Engineer: Which surface of the target does the binder cover?

Analyst: A mostly helical patch of acidic, polar and hydrophobic side chains on a putative Fic family toxin from Bacilli. The binder is a nanobody, numbered sequentially along its chain. All structures and binding effects here are model predictions, not experimental findings.

Engineer: The target sequence is: MFSKAAVLLINLIKKHPFHNANKRTAFLAAYIFLKLNGYSLKMENQEVVGFVVKIATYQGEFDELKEATTDVLKNNSTKIDTKK

The starting nanobody is: QVQLVESGGGLVQAGGSLRLSCAASRRAYSIKAMAWFRQAPGKEREFVAKIFLHVGLATYGDSVKGRFTISRDNAEYLVYLQMDSLKPEDTAVYYCAAQGPRRRGIGEDELDYWGQGTQVTVSS

Predicted complex (target, then binder):
């Protein structure tokens, strides 16, 4: 699940990597994807900026970026408890 | 074999700062990520931080987020842990660890190489 969110995030950022609005929209898309799948992604605004800029500027192997992005999303997400 | 040597541990007062270093010896280019773990007396080893060496993305354990920063110097095969706003609860032996290309995630069992550890003691 988190690797699908990572691929979504990376692909959206890479379409227009120099547009700040695109990076924020891409992060929102990943947030919504995880929320629809039962996870709440929480990152401070400054963390988000650094995260999406690193994705946008990385020029190396896609699998390395995918794994690293997956780890960040997973470690910053919690399962939504639906029990009331 | 990758050898990891930690340094920079010591005694510091609460609210203070320390910077730990981890030097990776030979064949460091075969590892994809480096991490810090810690173990306080009577407790299980706890994940602190991980950084992917080529990508530069990092992730943190909940108890240190906002206070600790992991960084890298790939030209010298060095990883640092900057520890700010230290609390007595941060007292532990801090271990550097490295993850090879076939391992994934932040579990203790997913780290292939371990240093001997460096003591950090935070007094109140």
């Amino acid at each position: 699940m988190f690797s699908k969110a990572a691929v979504l995030l990376i692909n959206l950022i890479k379409k227009h990597p120099f547009h700040n609005a695109n990076k924020r929209t891409a992060f929102l898309a990943a947030y919504i994807f995880l929320k629809l799948n039962g996870y709440s992604l929480k990152m401070e605004n400054q963390e988000v900026v650094g995260f999406v800029v690193k994705i946008a500027t990385y020029q190396g192997e896609f699998d390395e970026l995918k794994e690293a992005t997956t780890d960040v999303l997973k470690n910053n997400s919690t399962k939504i408890d639906t029990k009331k | 074999q990758v050898q990891l040597v930690e340094s920079g541990g010591g005694l510091v007062q609460a609210g203070g700062s320390l910077r730990l270093s981890c030097a990776a010896s030979r064949r460091a280019y075969s590892i994809k990520a480096m991490a810090w773990f810690r173990q306080a007396p009577g407790k299980e080893r706890e994940f602190v931080a991980k950084i992917f060496l080529h990508v530069g993305l990092a992730t943190y354990g909940d108890s240190v987020k906002g206070r600790f920063t992991i960084s890298r110097d790939n030209a010298e095969y060095l990883v640092y842990l900057q520890m700010d706003s230290l609390k007595p609860e941060d007292t532990a032996v801090y271990y550097c660890a490295a993850q090879g290309p076939r391992r994934r995630g932040i579990g203790e069992d997913e780290l292939d190489y371990w240093g001997q550890g460096t003591q950090v003691t935070v007094s109140s």

Each step mutates the parent sequence, the best design so far. First is His54Asn in CDR2, where the histidine packs against and hydrogen-bonds to target Glu64. Where is the variant predicted to land?

Analyst: On par with the parent. Asparagine makes the same contacts, so the ring seems dispensable.

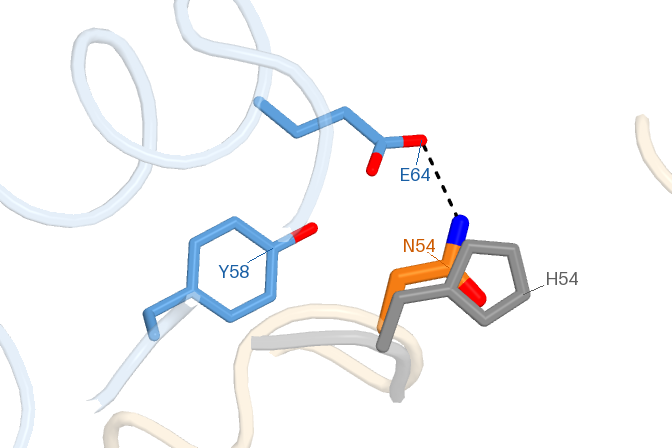
His54Asn near target Tyr58 and Glu64, with the old side chain gray, the new one orange and target residues blue. The close-ups each come from a single predicted structure, whose polar contacts are dashed; only those that persist from model to model count as bonds in the text.

Engineer: Say we make Ala58Ile + Arg103Leu. These CDR2 and CDR3 residues only graze target Val72 and Glu67, respectively. Predicted gain, loss or no real change?

Analyst: Loss. Ile58 still only grazes, and Leu103 has no steady contact. Target Glu67 gains a hydrogen bond from binder Gln99 but loses binder Lys32's packing and Arg104's salt bridge. That rearrangement may be the cost, though neither mutation is isolated.

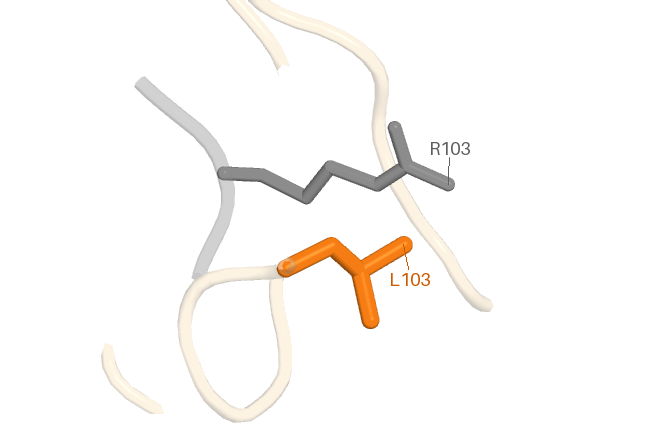
Arg103Leu, with the old binder laid onto the new pose and no target residue close enough to draw.

Engineer: Phe52 in CDR2 lies against target Glu67, Ala68 and Asp71. Is the binder predicted to be worse after Phe52Ala?

Analyst: Yes, worse. Alanine merely brushes target Ala68, probably leaving a gap where the ring was.

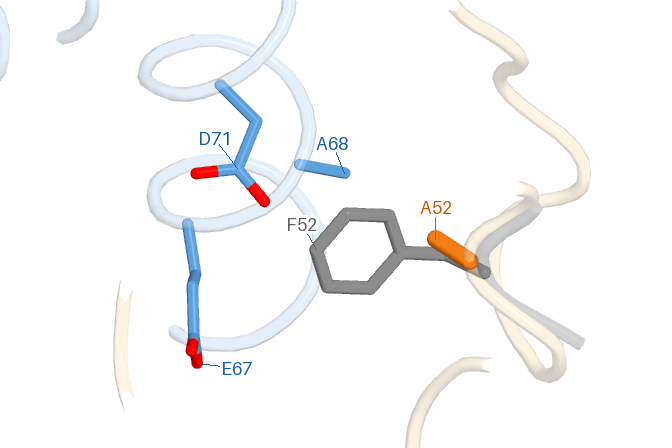
Phe52Ala with target Glu67, Ala68 and Asp71.

Engineer: Where does Phe52Asn, replacing that same ring, land in the predictions?

Analyst: Below the parent. Asparagine packs only against target Ala68, apparently too short to engage the flanking acids.

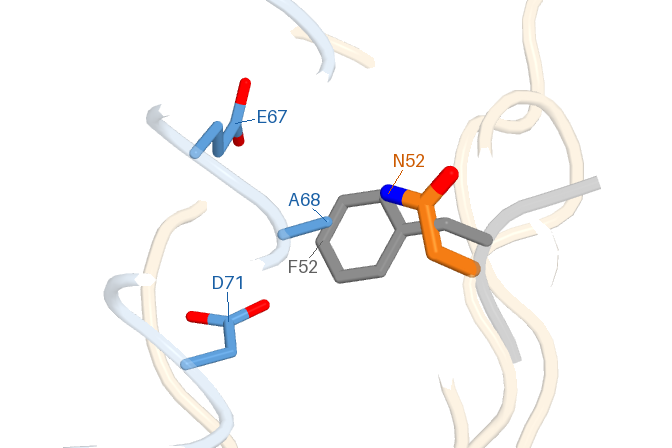
Phe52Asn with target Glu67, Ala68 and Asp71.

Engineer: Say His54Lys replaces the histidine bonded to target Glu64. What change is expected?

Analyst: A gain, making this the parent sequence. Lysine forms a salt bridge with that glutamate, and charge pairing likely offers more than the hydrogen bond from histidine or asparagine.

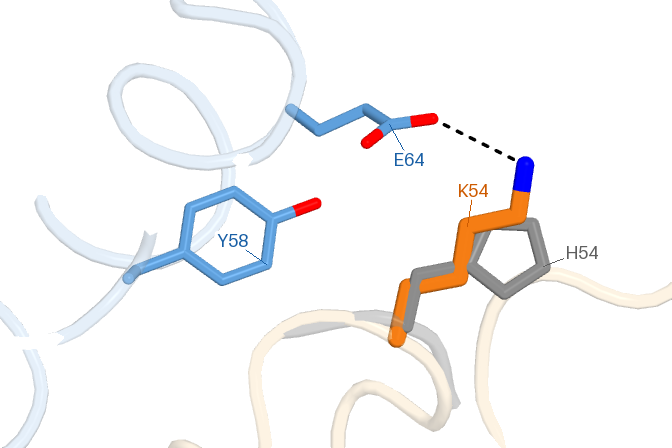
His54Lys with target Tyr58 and Glu64.

Engineer: Next is Val55Tyr + Thr59Leu in CDR2. Val55 nestles against target Tyr58, Glu64, Leu65 and Ala68, while Thr59 packs against and hydrogen-bonds to target Asn75. Is predicted binding worse?

Analyst: Yes, far worse, and the binder has no reliable placement. Tyrosine may overfill the valine's space, but either mutation could be responsible.

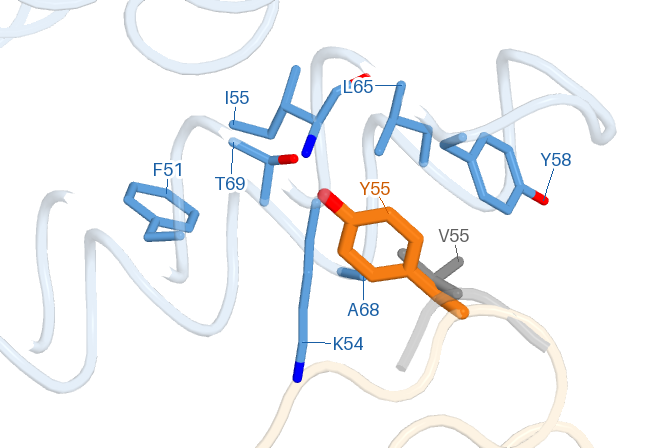
Val55Tyr with target residues including Tyr58, Leu65 and Ala68.

Engineer: Phe52Asp + Leu57Val replaces the ring over target Glu67, Ala68 and Asp71, and a CDR2 leucine resting on target Phe51, Lys54 and Ala68. Where is it predicted to land?

Analyst: Far below the parent. Val57 keeps the leucine's partners and adds target Val72, but Asp52 packs only against target Ala68, and binder Lys50 loses its salt bridge to target Asp71. Repulsion among acids is plausible, though the mutations are not separated.

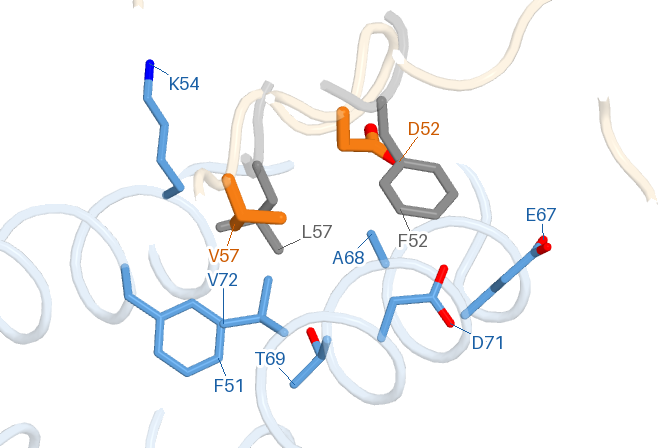
Phe52Asp + Leu57Val with target residues including Phe51, Glu67, Ala68 and Asp71.

Engineer: Say we make Lys54Leu, at the binder lysine paired with target Glu64. What is the predicted effect?

Analyst: A loss. Leucine only skims target Tyr58 and Glu64. It offers neither charge nor a hydrogen bond, which probably suits the glutamate poorly.

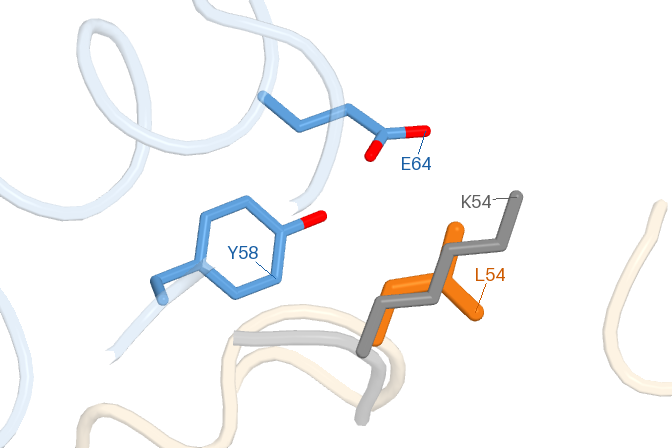
Lys54Leu with target Tyr58 and Glu64.

Engineer: Is the binder expected to be worse after Val55Thr + Arg104Thr? Val55 sits against target Tyr58, Glu64, Leu65 and Ala68, and CDR3's Arg104 only grazes target Glu67 in this parent.

Analyst: No, about the same, so the parent stays. Thr55 keeps the packing, presumably because it is shaped like valine, and Thr104 has no steady contact. Hydrogen bonds to target Asn75 disappear, perhaps offset by new packing elsewhere.

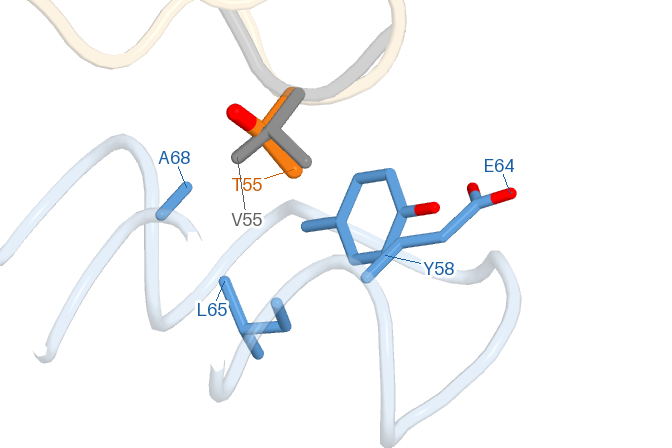
Val55Thr with target Tyr58, Glu64, Leu65 and Ala68.

Engineer: Where do the predictions put Phe52Val, replacing the ring across target Glu67, Ala68 and Asp71?

Analyst: Far below the parent. Valine packs only against target Ala68, and binder Thr59 loses its hydrogen bond to target Asn75. The contacts don't clearly explain why it fares worse than alanine.

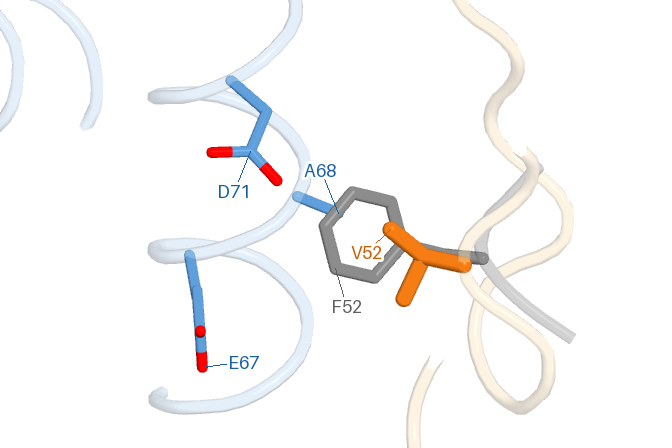
Phe52Val with target Glu67, Ala68 and Asp71.

Engineer: Say we make Gly56Leu + Leu57Asn. The CDR2 glycine brushes target Lys54, and the leucine rests on target Phe51, Lys54 and Ala68. Predicted gain, loss or neither?

Analyst: A large loss, with no trustworthy pose. The loop may need glycine's flexibility, or asparagine may suit the hydrophobic patch poorly, or both.

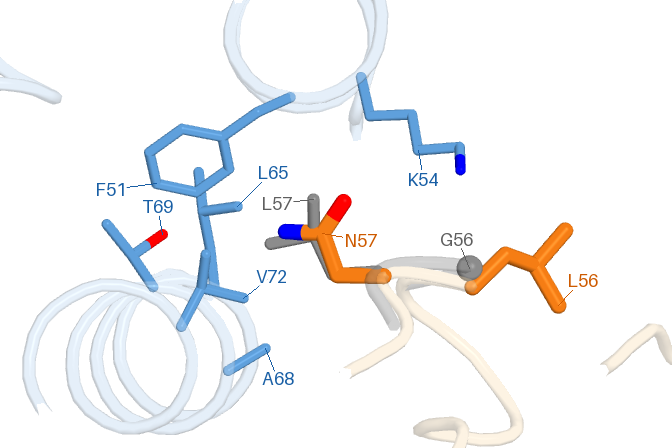
Gly56Leu + Leu57Asn with target residues including Phe51, Lys54 and Ala68.

Engineer: Is predicted binding worse with Phe52Leu in place of the ring on target Glu67, Ala68 and Asp71?

Analyst: Yes, far worse. Leucine reaches target Ala68 and Asp71 but not Glu67, and hydrogen bonds to target Asn75 vanish. Hydrophobicity alone seems no substitute for a flat ring.

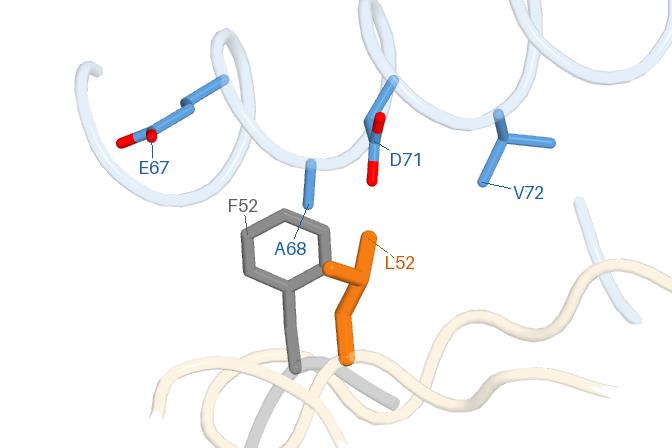
Phe52Leu with target Glu67, Ala68, Asp71 and Val72.

Engineer: Thr59Ile replaces the threonine that packs against and hydrogen-bonds to target Asn75. Where is it expected to land?

Analyst: Above the parent, and it carries forward. Isoleucine gives up the hydrogen bond but packs against target Asp71, Val72 and Asn75. Binder Leu57 also reaches target Val72, and binder Arg104 settles against target Glu67. The broader packing likely outweighs the lost bond.

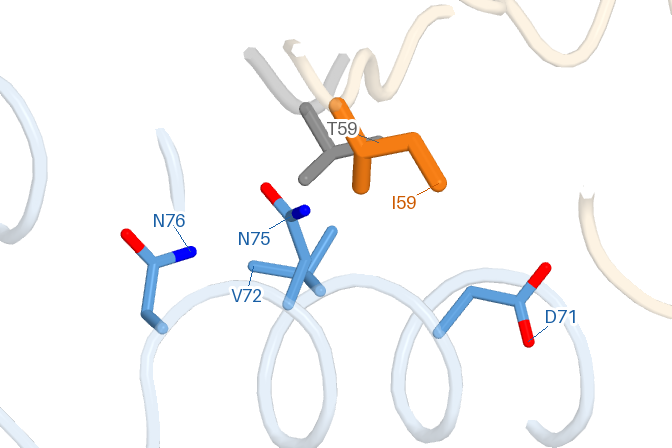
Thr59Ile with target Asp71, Val72, Asn75 and Asn76.

Engineer: Say Ile59Ser replaces that isoleucine on target Asp71, Val72 and Asn75. What change is predicted?

Analyst: A large loss. Serine restores the hydrogen bond but contacts only target Asn75, and binder Arg104 lets go of target Glu67. Nonpolar bulk appears to matter more here than a hydroxyl.

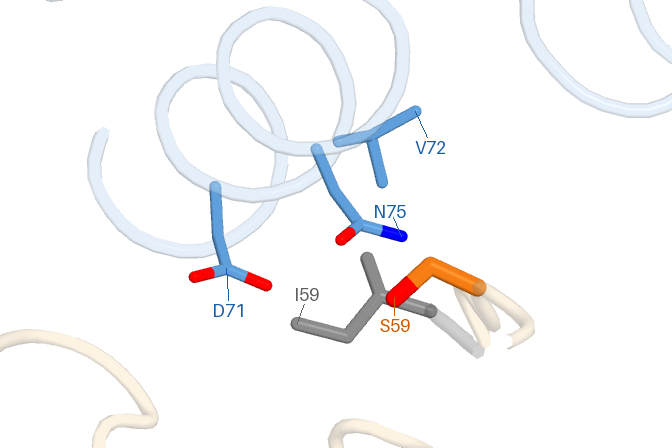
Ile59Ser with target Asp71, Val72 and Asn75.

Engineer: Is the binder predicted to be worse after Phe52Ile + Arg104Trp? The ring covers target Glu67, Ala68 and Asp71, and the arginine now packs and pairs with target Glu67.

Analyst: Yes, far worse. Ile52 touches target Ala68 and Asp71, while Trp104 packs against target Asp71 and makes a backbone hydrogen bond with target Asn75. Both abandon target Glu67, which may explain the drop, though their shares are unknown.

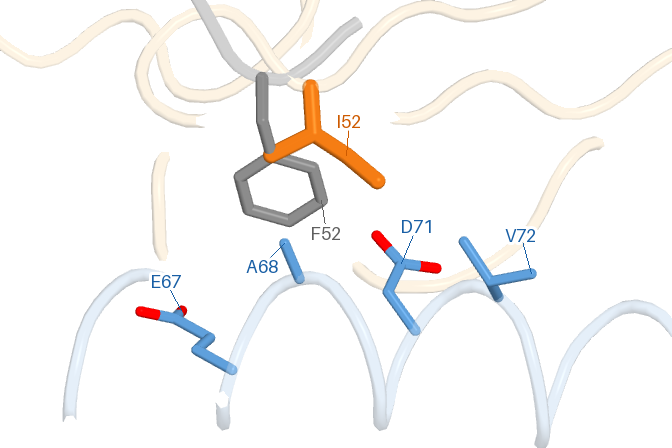
Phe52Ile with target Glu67, Ala68, Asp71 and Val72.

Engineer: Lys32 in CDR1 packs against target Glu67 and forms a salt bridge with it. Where do the predictions place Lys32Arg?

Analyst: Below the parent. Arginine pairs with target Glu64 instead, and binder Lys54 loses its bridge there. The charge is preserved, but the longer side chain seems to compete with a neighbor.

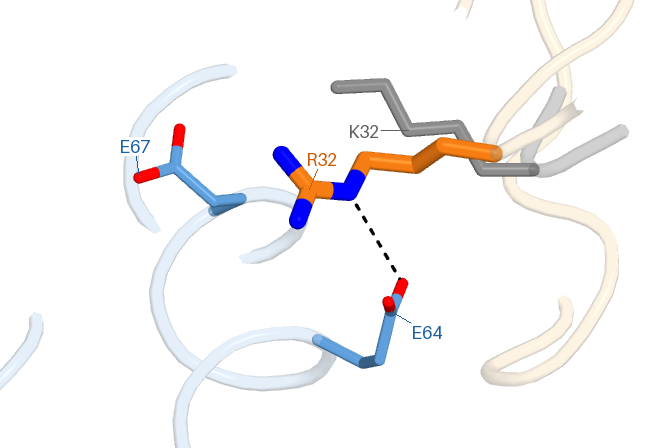
Lys32Arg with target Glu64 and Glu67.

Engineer: Say we make Phe52Tyr + Glu110Asp. The ring lies on target Glu67, Ala68 and Asp71, and the CDR3 glutamate has no steady target contact. Predicted gain, loss or neither?

Analyst: Gain, and both mutations are kept. Tyrosine retains the ring's packing and adds hydrogen bonds to target Glu67 and Asp71, while Asp110 makes no steady contact. The hydroxyl is the likelier cause, but no variant isolates it.

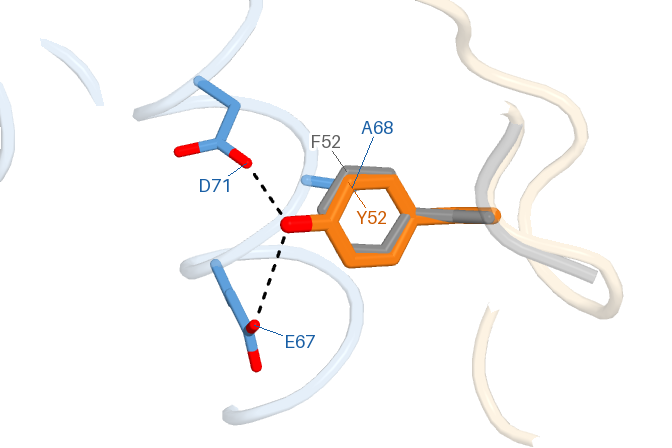
Phe52Tyr with target Glu67, Ala68 and Asp71.

Engineer: Which design is best overall?

Analyst: That one, carrying Phe52Tyr + His54Lys + Thr59Ile + Glu110Asp. It is predicted to bind far better than the start, with a confidently modelled interface. Its sequence is: QVQLVESGGGLVQAGGSLRLSCAASRRAYSIKAMAWFRQAPGKEREFVAKIYLKVGLAIYGDSVKGRFTISRDNAEYLVYLQMDSLKPEDTAVYYCAAQGPRRRGIGEDDLDYWGQGTQVTVSS

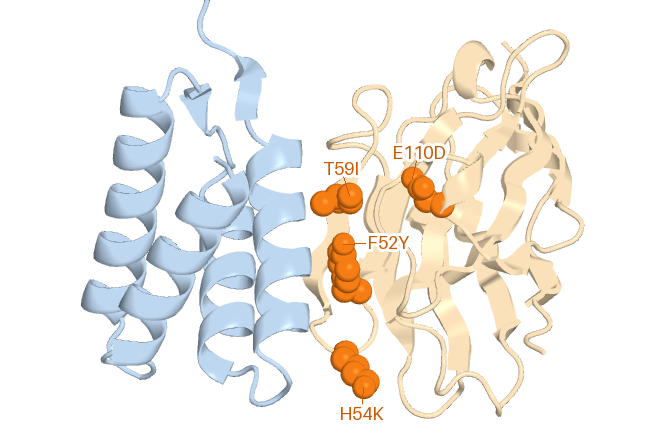
The final complex, with the target pale blue, the binder pale orange and side chains that differ from the start as orange spheres.

Engineer: So what does this target want from a binder?

Analyst: The predictions favor CDR2 packing flanked by positive charges. Binder position 52 wants an aromatic ring over target Ala68, apparently best as tyrosine bonded to target Glu67 and Asp71. Binder Lys32 and Lys50 pair with those acids, respectively. Lysine is also favored at binder position 54, although its bridge to target Glu64 is absent from the final model.

Binder position 55 suits a compact side chain against target Tyr58 and Leu65. Binder Leu57 and Ile59 supply hydrophobic cover from target Phe51 to Val72, while framework Tyr60 and Lys65 hydrogen-bond to target Asn75.

On the binder, the predictions argue against nonaromatic residues at 52, leucine at 54, serine at 59 and arginine at 32. Bulk at 55 or 56 and a polar residue at 57 are suspect, though seen only in paired mutations.